Reading side-chain changes in a minibinder for a methionine sulfoxide reductase

The target is peptide-methionine (S)-S-oxide reductase from Bacteroidota: MKKIGFGGGCHWCTEAIFQALHGVELVEQGWISSVSPYDTFSEAVIVHFTKDINLEVLIEVHLLTHSSASAHSMRDKYRSAVYYFDDNDKAVIESVIGKLALENDTSYITQVLPFVDFRLNSENYLNYYKKDKHKPFCLTNINPKLTAIRKKFGQQVRTDF

The starting binder has 91 residues: MTAMEILVEIVKSKDQKEKQRIFFDNQDLLPDELDEIMEVLEERGVLKEVKELMRELFPNPFPSEASVPSYFVQSGDISEESLEILEDFVR

Co-folded model of the target and the binder:
């Protein structure tokens, strides 16, 4: 089972998006730091996945569900990144992002950064969507993203989510 | 310390790593008192400023009131007038 980190939006949204995917076994919601100058913690998730989902799909889902092409001058809070745990994955992730940039005619701001450290959120923050899907935040901010990934990835999205 | 006192200390800190240290050391307390935090922010007229700052920093709509503790960790742009209002509450 492999791991990968994703940052770029609120970790409640990101948690729910990846929990909805077949092949994703565990999503850890929290904060990730990388090497300087990205050594402050930024909201992120760690996704644990099996061979039932490939890395390209995970990256495409992430790019689709956050503002991956829009730069804001103060983006340490929601740093747009894919965090690798294995150095061999860096070039693969960069290649996937480059391919998707060409296919979508888009310049992604998403960085490919090494994982350094993680802070897991307290239990009260975890599983935000699963605990109550009817909260205004879920209806307004999470459901549209789930709808988008269902349209594009169909069979990869859990029917019971 | 109360969750509001912790949030005020986070906002007063000028160093991002120090803000994060305070937050991570106290994060178990912050969610338990979220409703009180939100009521204080609204009653003292600070909640609108917080929501507007979050909207300026993020292209998406305001994530939720429950994101407010995380916002204080990462922003620090709240006006000194609003900070004084919150400090008076915890006095």
């Amino acid at each position: 089972m492999k791991k990968i980190g994703f940052g770029g939006g609120c970790h409640w949204c990101t948690e729910a998006i990846f929990q909805a995917l077949h092949g994703v076994e565990l999503v850890e919601q929290g904060w990730i730091s990388s090497v300087s100058p990205y050594d402050t913690f930024s909201e992120a998730v760690i996704v644990h996945f099996t061979k039932d989902i490939n890395l390209e799909v995970l990256i495409e889902v992430h790019l689709l569900t956050h503002s991956s092409a829009s730069a804001h001058s103060m983006r340490d809070k929601y740093r747009s990144a894919v965090y690798y745990f294995d150095d061999n994955d860096k070039a693969v992730i960069e290649s996937v992002i480059g391919k998707l940039a060409l296919e979508n005619d888009t310049s992604y701001i998403t960085q490919v950064l090494p994982f350094v450290d993680f802070r897991l959120n307290s239990e009260n923050y975890l599983n935000y969507y699963k605990k109550d899907k009817h909260k205004p935040f879920c209806l307004t901010n999470i459901n549209p993203k789930l709808t988008a990934i269902r349209k594009k990835f169909g069979q990869q999205v859990r029917t019971d989510f | 310390m109360t969750a509001m006192e912790i949030l005020v200390e986070i906002v007063k800190s000028k160093d991002q790593k120090e803000k994060q240290r305070i937050f991570f050391d106290n994060q178990d307390l912050l969610p338990d008192e979220l409703d009180e935090i939100m009521e204080v922010l609204e009653e003292r007229g600070v909640l609108k400023e917080v929501k507007e700052l979050m909207r300026e920093l993020f292209p998406n709509p305001f994530p939720s009131e429950a994101s407010v503790p995380s916002y204080f960790v990462q922003s620090g742009d709240i006006s000194e007038e609003s900070l004084e209002i919150l400090e008076d509450f915890v006095r």

The site centres on the target's W31, a strand residue, and nearby F41. Binder helix 2 lies across both and reaches target N124 and Y125. Helix 3 and the following loop meet target H72, M74 and Y78, while helix 4 touches target W12, W31 and E43.

None of these binders has been made or assayed; all structures and binding effects are predictions. Each variant is built on, and compared with, the best design so far, called the reference. Substitutions are always in the binder.

Problem. P31, in helix 2, rests against target N124 and Y125. Say whether P31L raises predicted binding.

Solution. It doesn't; it lowers it, and the binder can no longer be placed reliably on the target. Leucine's branched, nonpolar side chain may fit poorly at this partly polar spot.

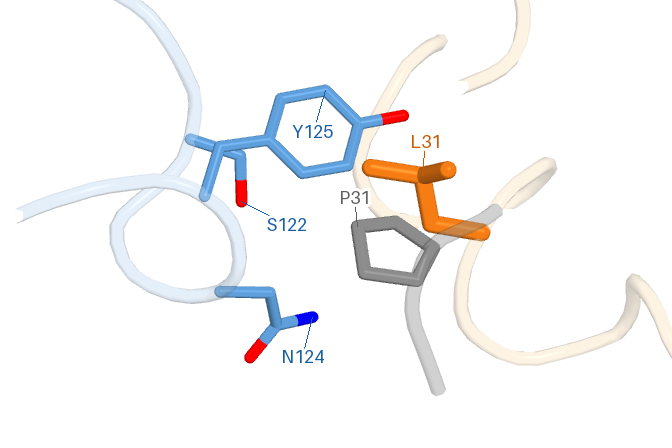
P31L beside target S122, N124 and Y125, with the old side chain gray, the new one orange and target residues blue. The close-ups each come from a single predicted structure, whose polar contacts are dashed; the discussion ignores those that don't recur across predictions.

Problem. Loop residue P63 grazes target N141. State how P63F alters the modelled interaction.

Solution. The interaction is diminished, and the binding geometry becomes uncertain. The loop may need proline's stiffness, or lack room for an aromatic ring.

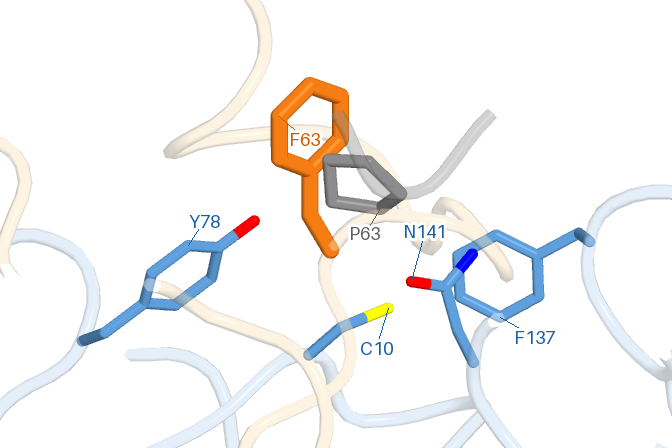
P63F, overlaid on the reference pose, near target C10, Y78, F137 and N141.

Problem. F24, in helix 2, sits against target W31, F41 and R119, and L57, in helix 3, against target M74. Could F24Y with L57F give the binder a tighter hold?

Solution. No, a looser hold is predicted, with no dependable pose. Both substitutions enlarge residues already in contact, so crowding is plausible, but either could be responsible.

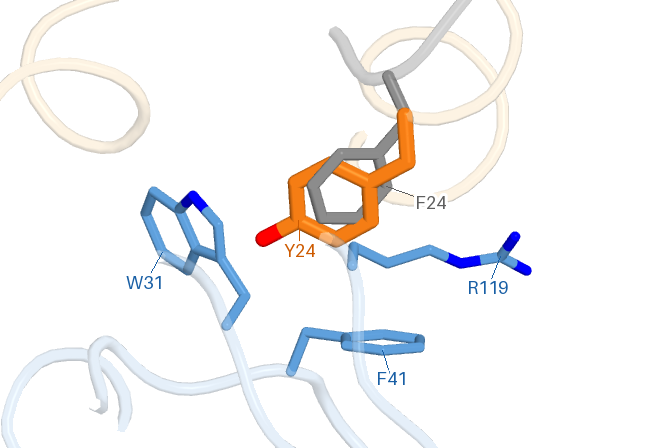
F24Y among target W31, F41 and R119.

Problem. Q74, in helix 4, touches target W31 and K77 and hydrogen-bonds to target E43. Is Q74G a neutral change as far as binding goes?

Solution. No, it's predicted to be detrimental, and no clear docking emerges. Glycine has no side chain to make those contacts and may also loosen the helix.

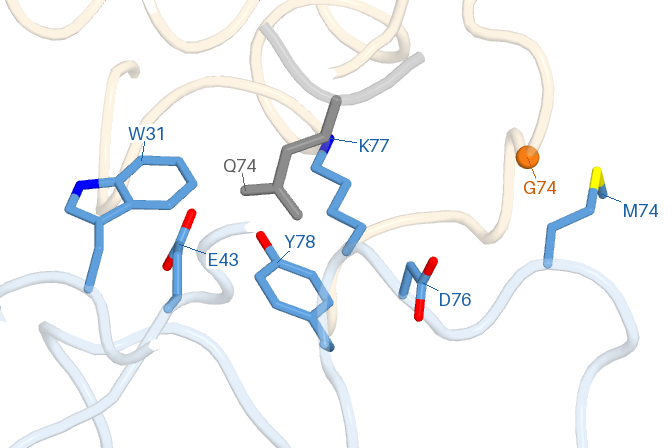
Q74G, overlaid on the reference pose, near target W31, E43, K77 and Y78.

Problem. V73, in helix 4, leans on target W31. Say whether V73I raises binding.

Solution. It doesn't; predicted binding is flat, so valine stays. Isoleucine meets the same tryptophan, and its extra carbon apparently adds little.

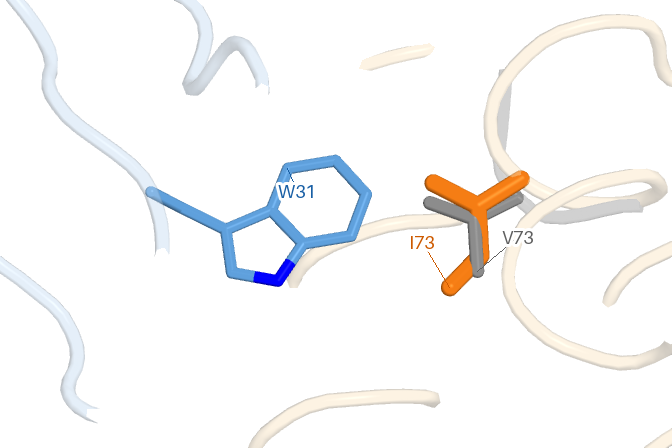
V73I beside target W31.

Problem. Return to binder Q74, with its hydrogen bond to target E43 and its contacts with target W31 and K77. State how Q74E alters the interaction.

Solution. The computed interaction is diminished, and the pose is unreliable. Glutamate keeps glutamine's shape but may be repelled by target E43. Like glycine, it also lacks a side-chain hydrogen-bond donor, which suggests that the amide matters.

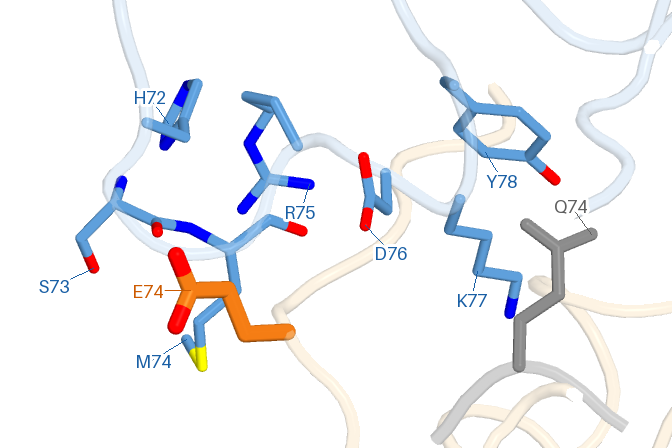
Q74E, overlaid on the reference pose, near the target stretch from H72 to Y78.

Problem. Q27, in helix 2, touches target N121 and S122 and hydrogen-bonds to the latter's backbone. Could Q27M tighten the hold?

Solution. No, the predicted hold stays similar, and glutamine remains. The binder adopts a different pose, with methionine against target W31 and N121, perhaps trading a hydrogen bond for nonpolar contact.

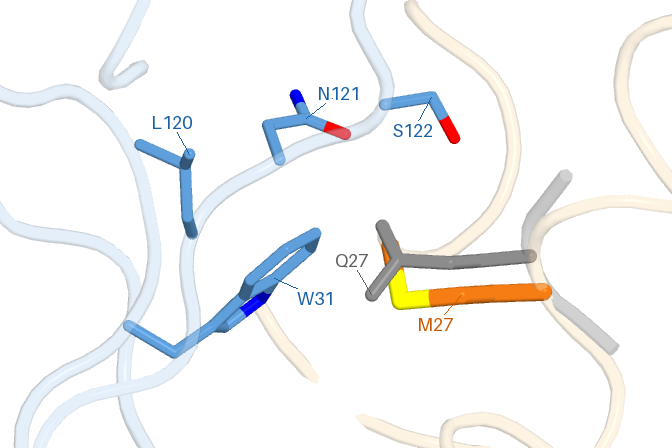
Q27M with target W31, L120, N121 and S122.

Problem. F23, in helix 2, lies against target W31, and loop residue D77 brushes target M74. Is F23N with D77V a neutral change?

Solution. No, it's detrimental in the prediction, which yields no trustworthy pose. Losing an aromatic partner for target W31 is a likely cause, though D77V may contribute.

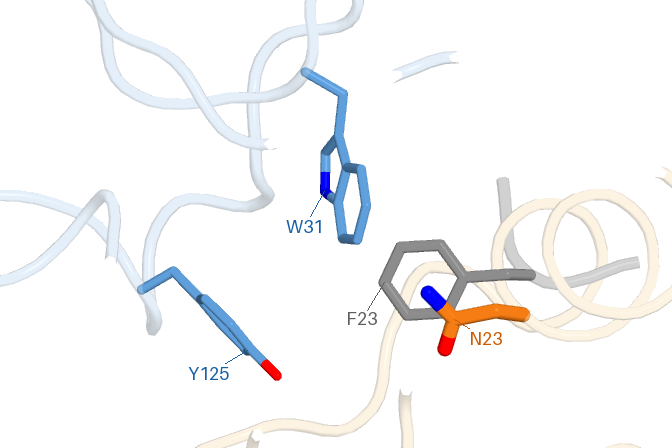
F23N with target W31 and Y125.

Problem. Binder F24 contacts target W31, F41 and R119, while loop residue N60 only just reaches target S67. Say whether F24Y with N60R raises predicted binding.

Solution. It doesn't; it lowers it, and the binder's placement is uncertain. Both variants containing F24Y fare worse, casting suspicion on the added hydroxyl, but neither tests it alone.

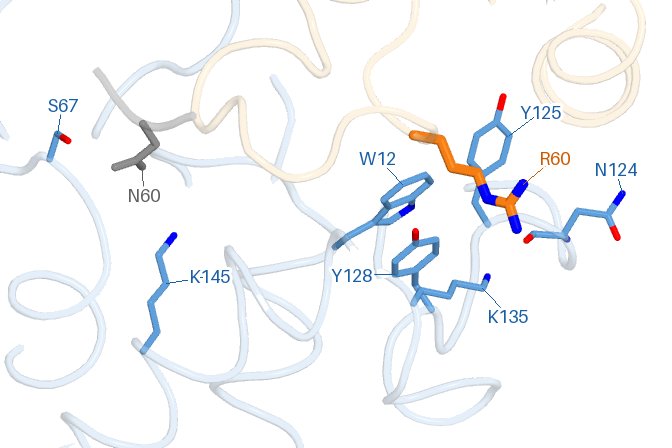
N60R, overlaid on the reference pose, with target residues including W12, S67 and K145.

Problem. P61, in the loop before helix 4, has no consistent contact with the target. State how P61D alters the interaction.

Solution. The predicted interaction is enhanced, and this variant replaces the starting design as the reference. D61 forms a salt bridge with target K145, and that pairing of opposite charges probably explains the gain. Elsewhere, binder Q74 gains packing against target E43 and a hydrogen bond to its backbone, while binder Q27 stops packing against target N121.

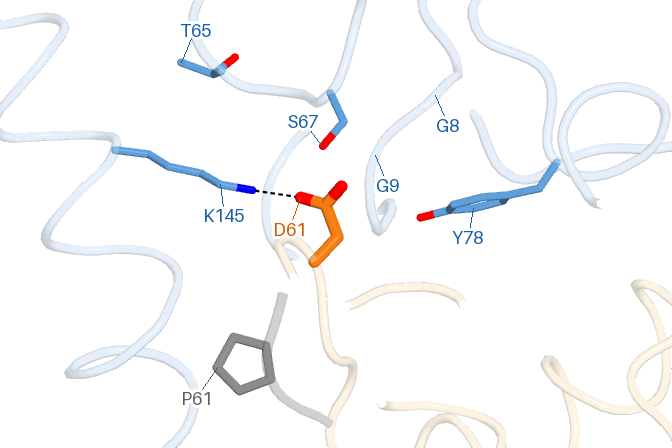
P61D, with the old binder overlaid on the new pose, near target T65, S67, Y78 and K145.

Problem. S75, in the loop after helix 4, makes no lasting contact with the target. Could S75G give a tighter hold?

Solution. No, the modelled hold stays similar, and the reference stands. Glycine skims target M74 and K77, and binder F58 picks up target H72, apparently to little effect.

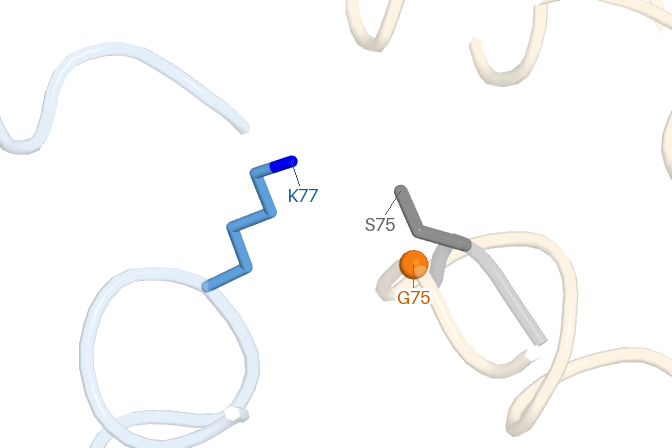
S75G beside target K77.

Problem. P69 lies within helix 4 and has no regular partner on the target. Is P69L neutral for binding?

Solution. No, it's predicted to be beneficial, and it joins the reference. Leucine only grazes target Y125, but binder A66 now settles against that ring, while binder Q74 loses its packing with target E43. Leucine may make the helix more regular or help seat it beside the tyrosine.

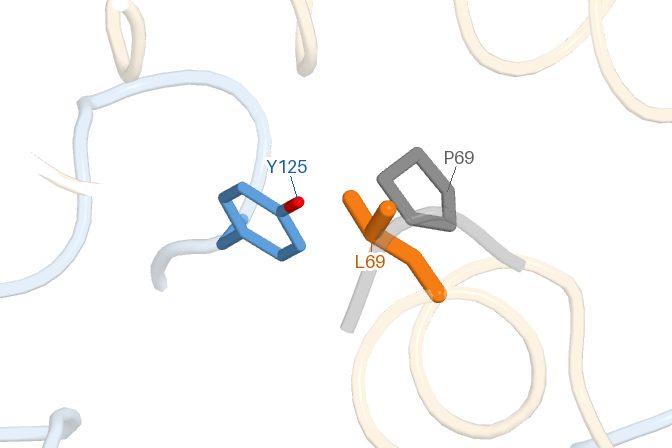
P69L beside target Y125.

Problem. E65, in helix 4, lightly touches target W12. Say whether E65N raises binding.

Solution. It doesn't; computed binding is flat, and the reference is unchanged. Asparagine finds no stable contact, suggesting that the light touch is worth little.

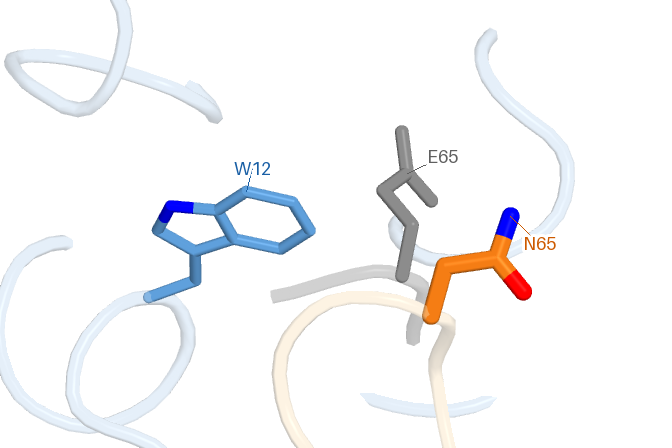
E65N beside target W12.

Problem. D32, in helix 2, hydrogen-bonds to target N124. State how D32T alters the interaction.

Solution. It leaves the predicted interaction essentially unaltered, so aspartate stays. Threonine merely brushes target N124, and the hydrogen bond therefore seems dispensable.

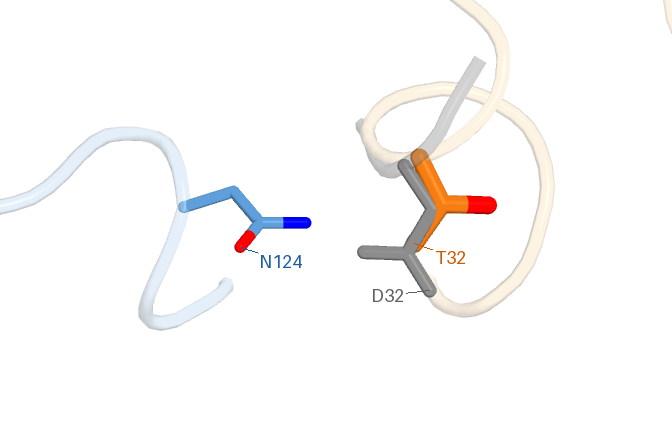
D32T beside target N124.

Problem. Binder L69 makes glancing contact with target Y125. Could L69A give a tighter hold?

Solution. No, a looser hold is expected, and leucine stays. Alanine has no steady contact. Binder A66 loses target Y125 and binder S64 loses target W12, although binder Q27 gains packing with target S122. Since alanine suits helices well, leucine's advantage probably involves its bulk as well as the removal of proline.

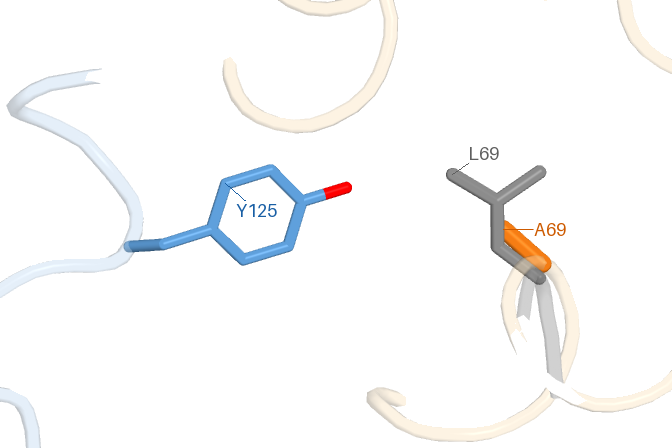
L69A beside target Y125.

Problem. In the current reference, binder E65 grazes target W12, and binder S75 now rests against target K77. Is E65N with S75G a neutral change?

Solution. No, it's beneficial in the prediction, and both enter the reference. N65 has no consistent contact and G75 just reaches target M74, but binder L57 and P59 gain contacts with target R75 and S70, respectively. Each substitution is about neutral alone, although that comparison for S75G precedes P69L. Together they may let the binder settle differently; their own contacts don't explain the gain.

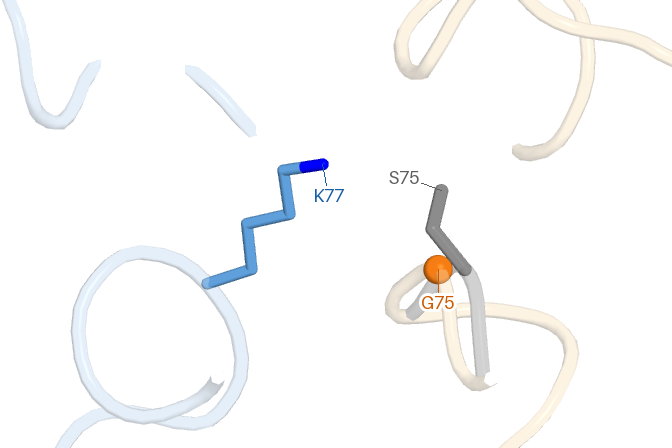
S75G, from the paired substitution, beside target K77.

Problem. Binder P31 now lies against target Y125, and loop residue F62 skims target F137 and N141. Say whether P31Q with F62S raises predicted binding.

Solution. It does, by a large margin, and both are kept. Q31 packs against target N121, S122 and Y125 and hydrogen-bonds to the first two, including the backbone of S122. Its own backbone bonds to target N124. Binder L34 gains target W12 and Y125, while binder S70 loses packing with target E43. S62 keeps the same faint contacts as phenylalanine. Glutamine's amide offers bonds that neither proline nor leucine can, making P31Q the likelier source of the gain, but no variant separates it from F62S.

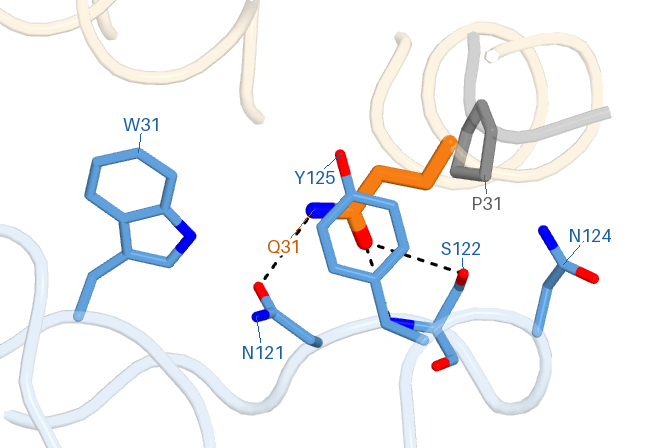
P31Q among target W31, N121, S122, N124 and Y125.

This variant is the best overall and is predicted to bind far better than the start. It carries P31Q, P61D, F62S, E65N, P69L and S75G: MTAMEILVEIVKSKDQKEKQRIFFDNQDLLQDELDEIMEVLEERGVLKEVKELMRELFPNDSPSNASVLSYFVQGGDISEESLEILEDFVR

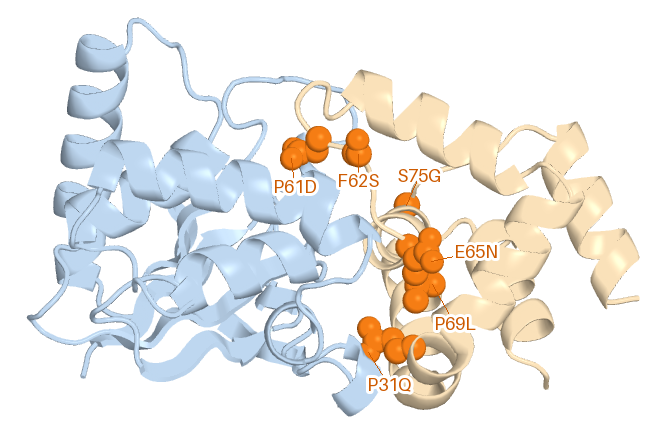
The final complex, with the target pale blue, the binder pale orange and side chains that differ from the start as orange spheres.

The predictions favor a nonpolar core around target W31 and F41: phenylalanines at binder positions 23 and 24, and valine or isoleucine at 73. Binder L34 and A66 cover a second patch at target W12 and Y125, where leucine at binder position 69 does better than proline or alanine.

Around these patches, they favor well-matched polar groups: binder Q74 donating hydrogen bonds near target S42 and E43, binder D61 opposite target K145, and binder Q31, introduced alongside S62, reaching target N121 and S122. Binder N65 and G75 are favored as a pair, while positions 27 and 32 tolerate the alternatives tried.

In the binder, the predictions argue against glycine or glutamate at 74, leucine at 31 and phenylalanine at 63. With less certainty, since the evidence comes from paired substitutions, they also discourage asparagine at 23 and tyrosine at 24.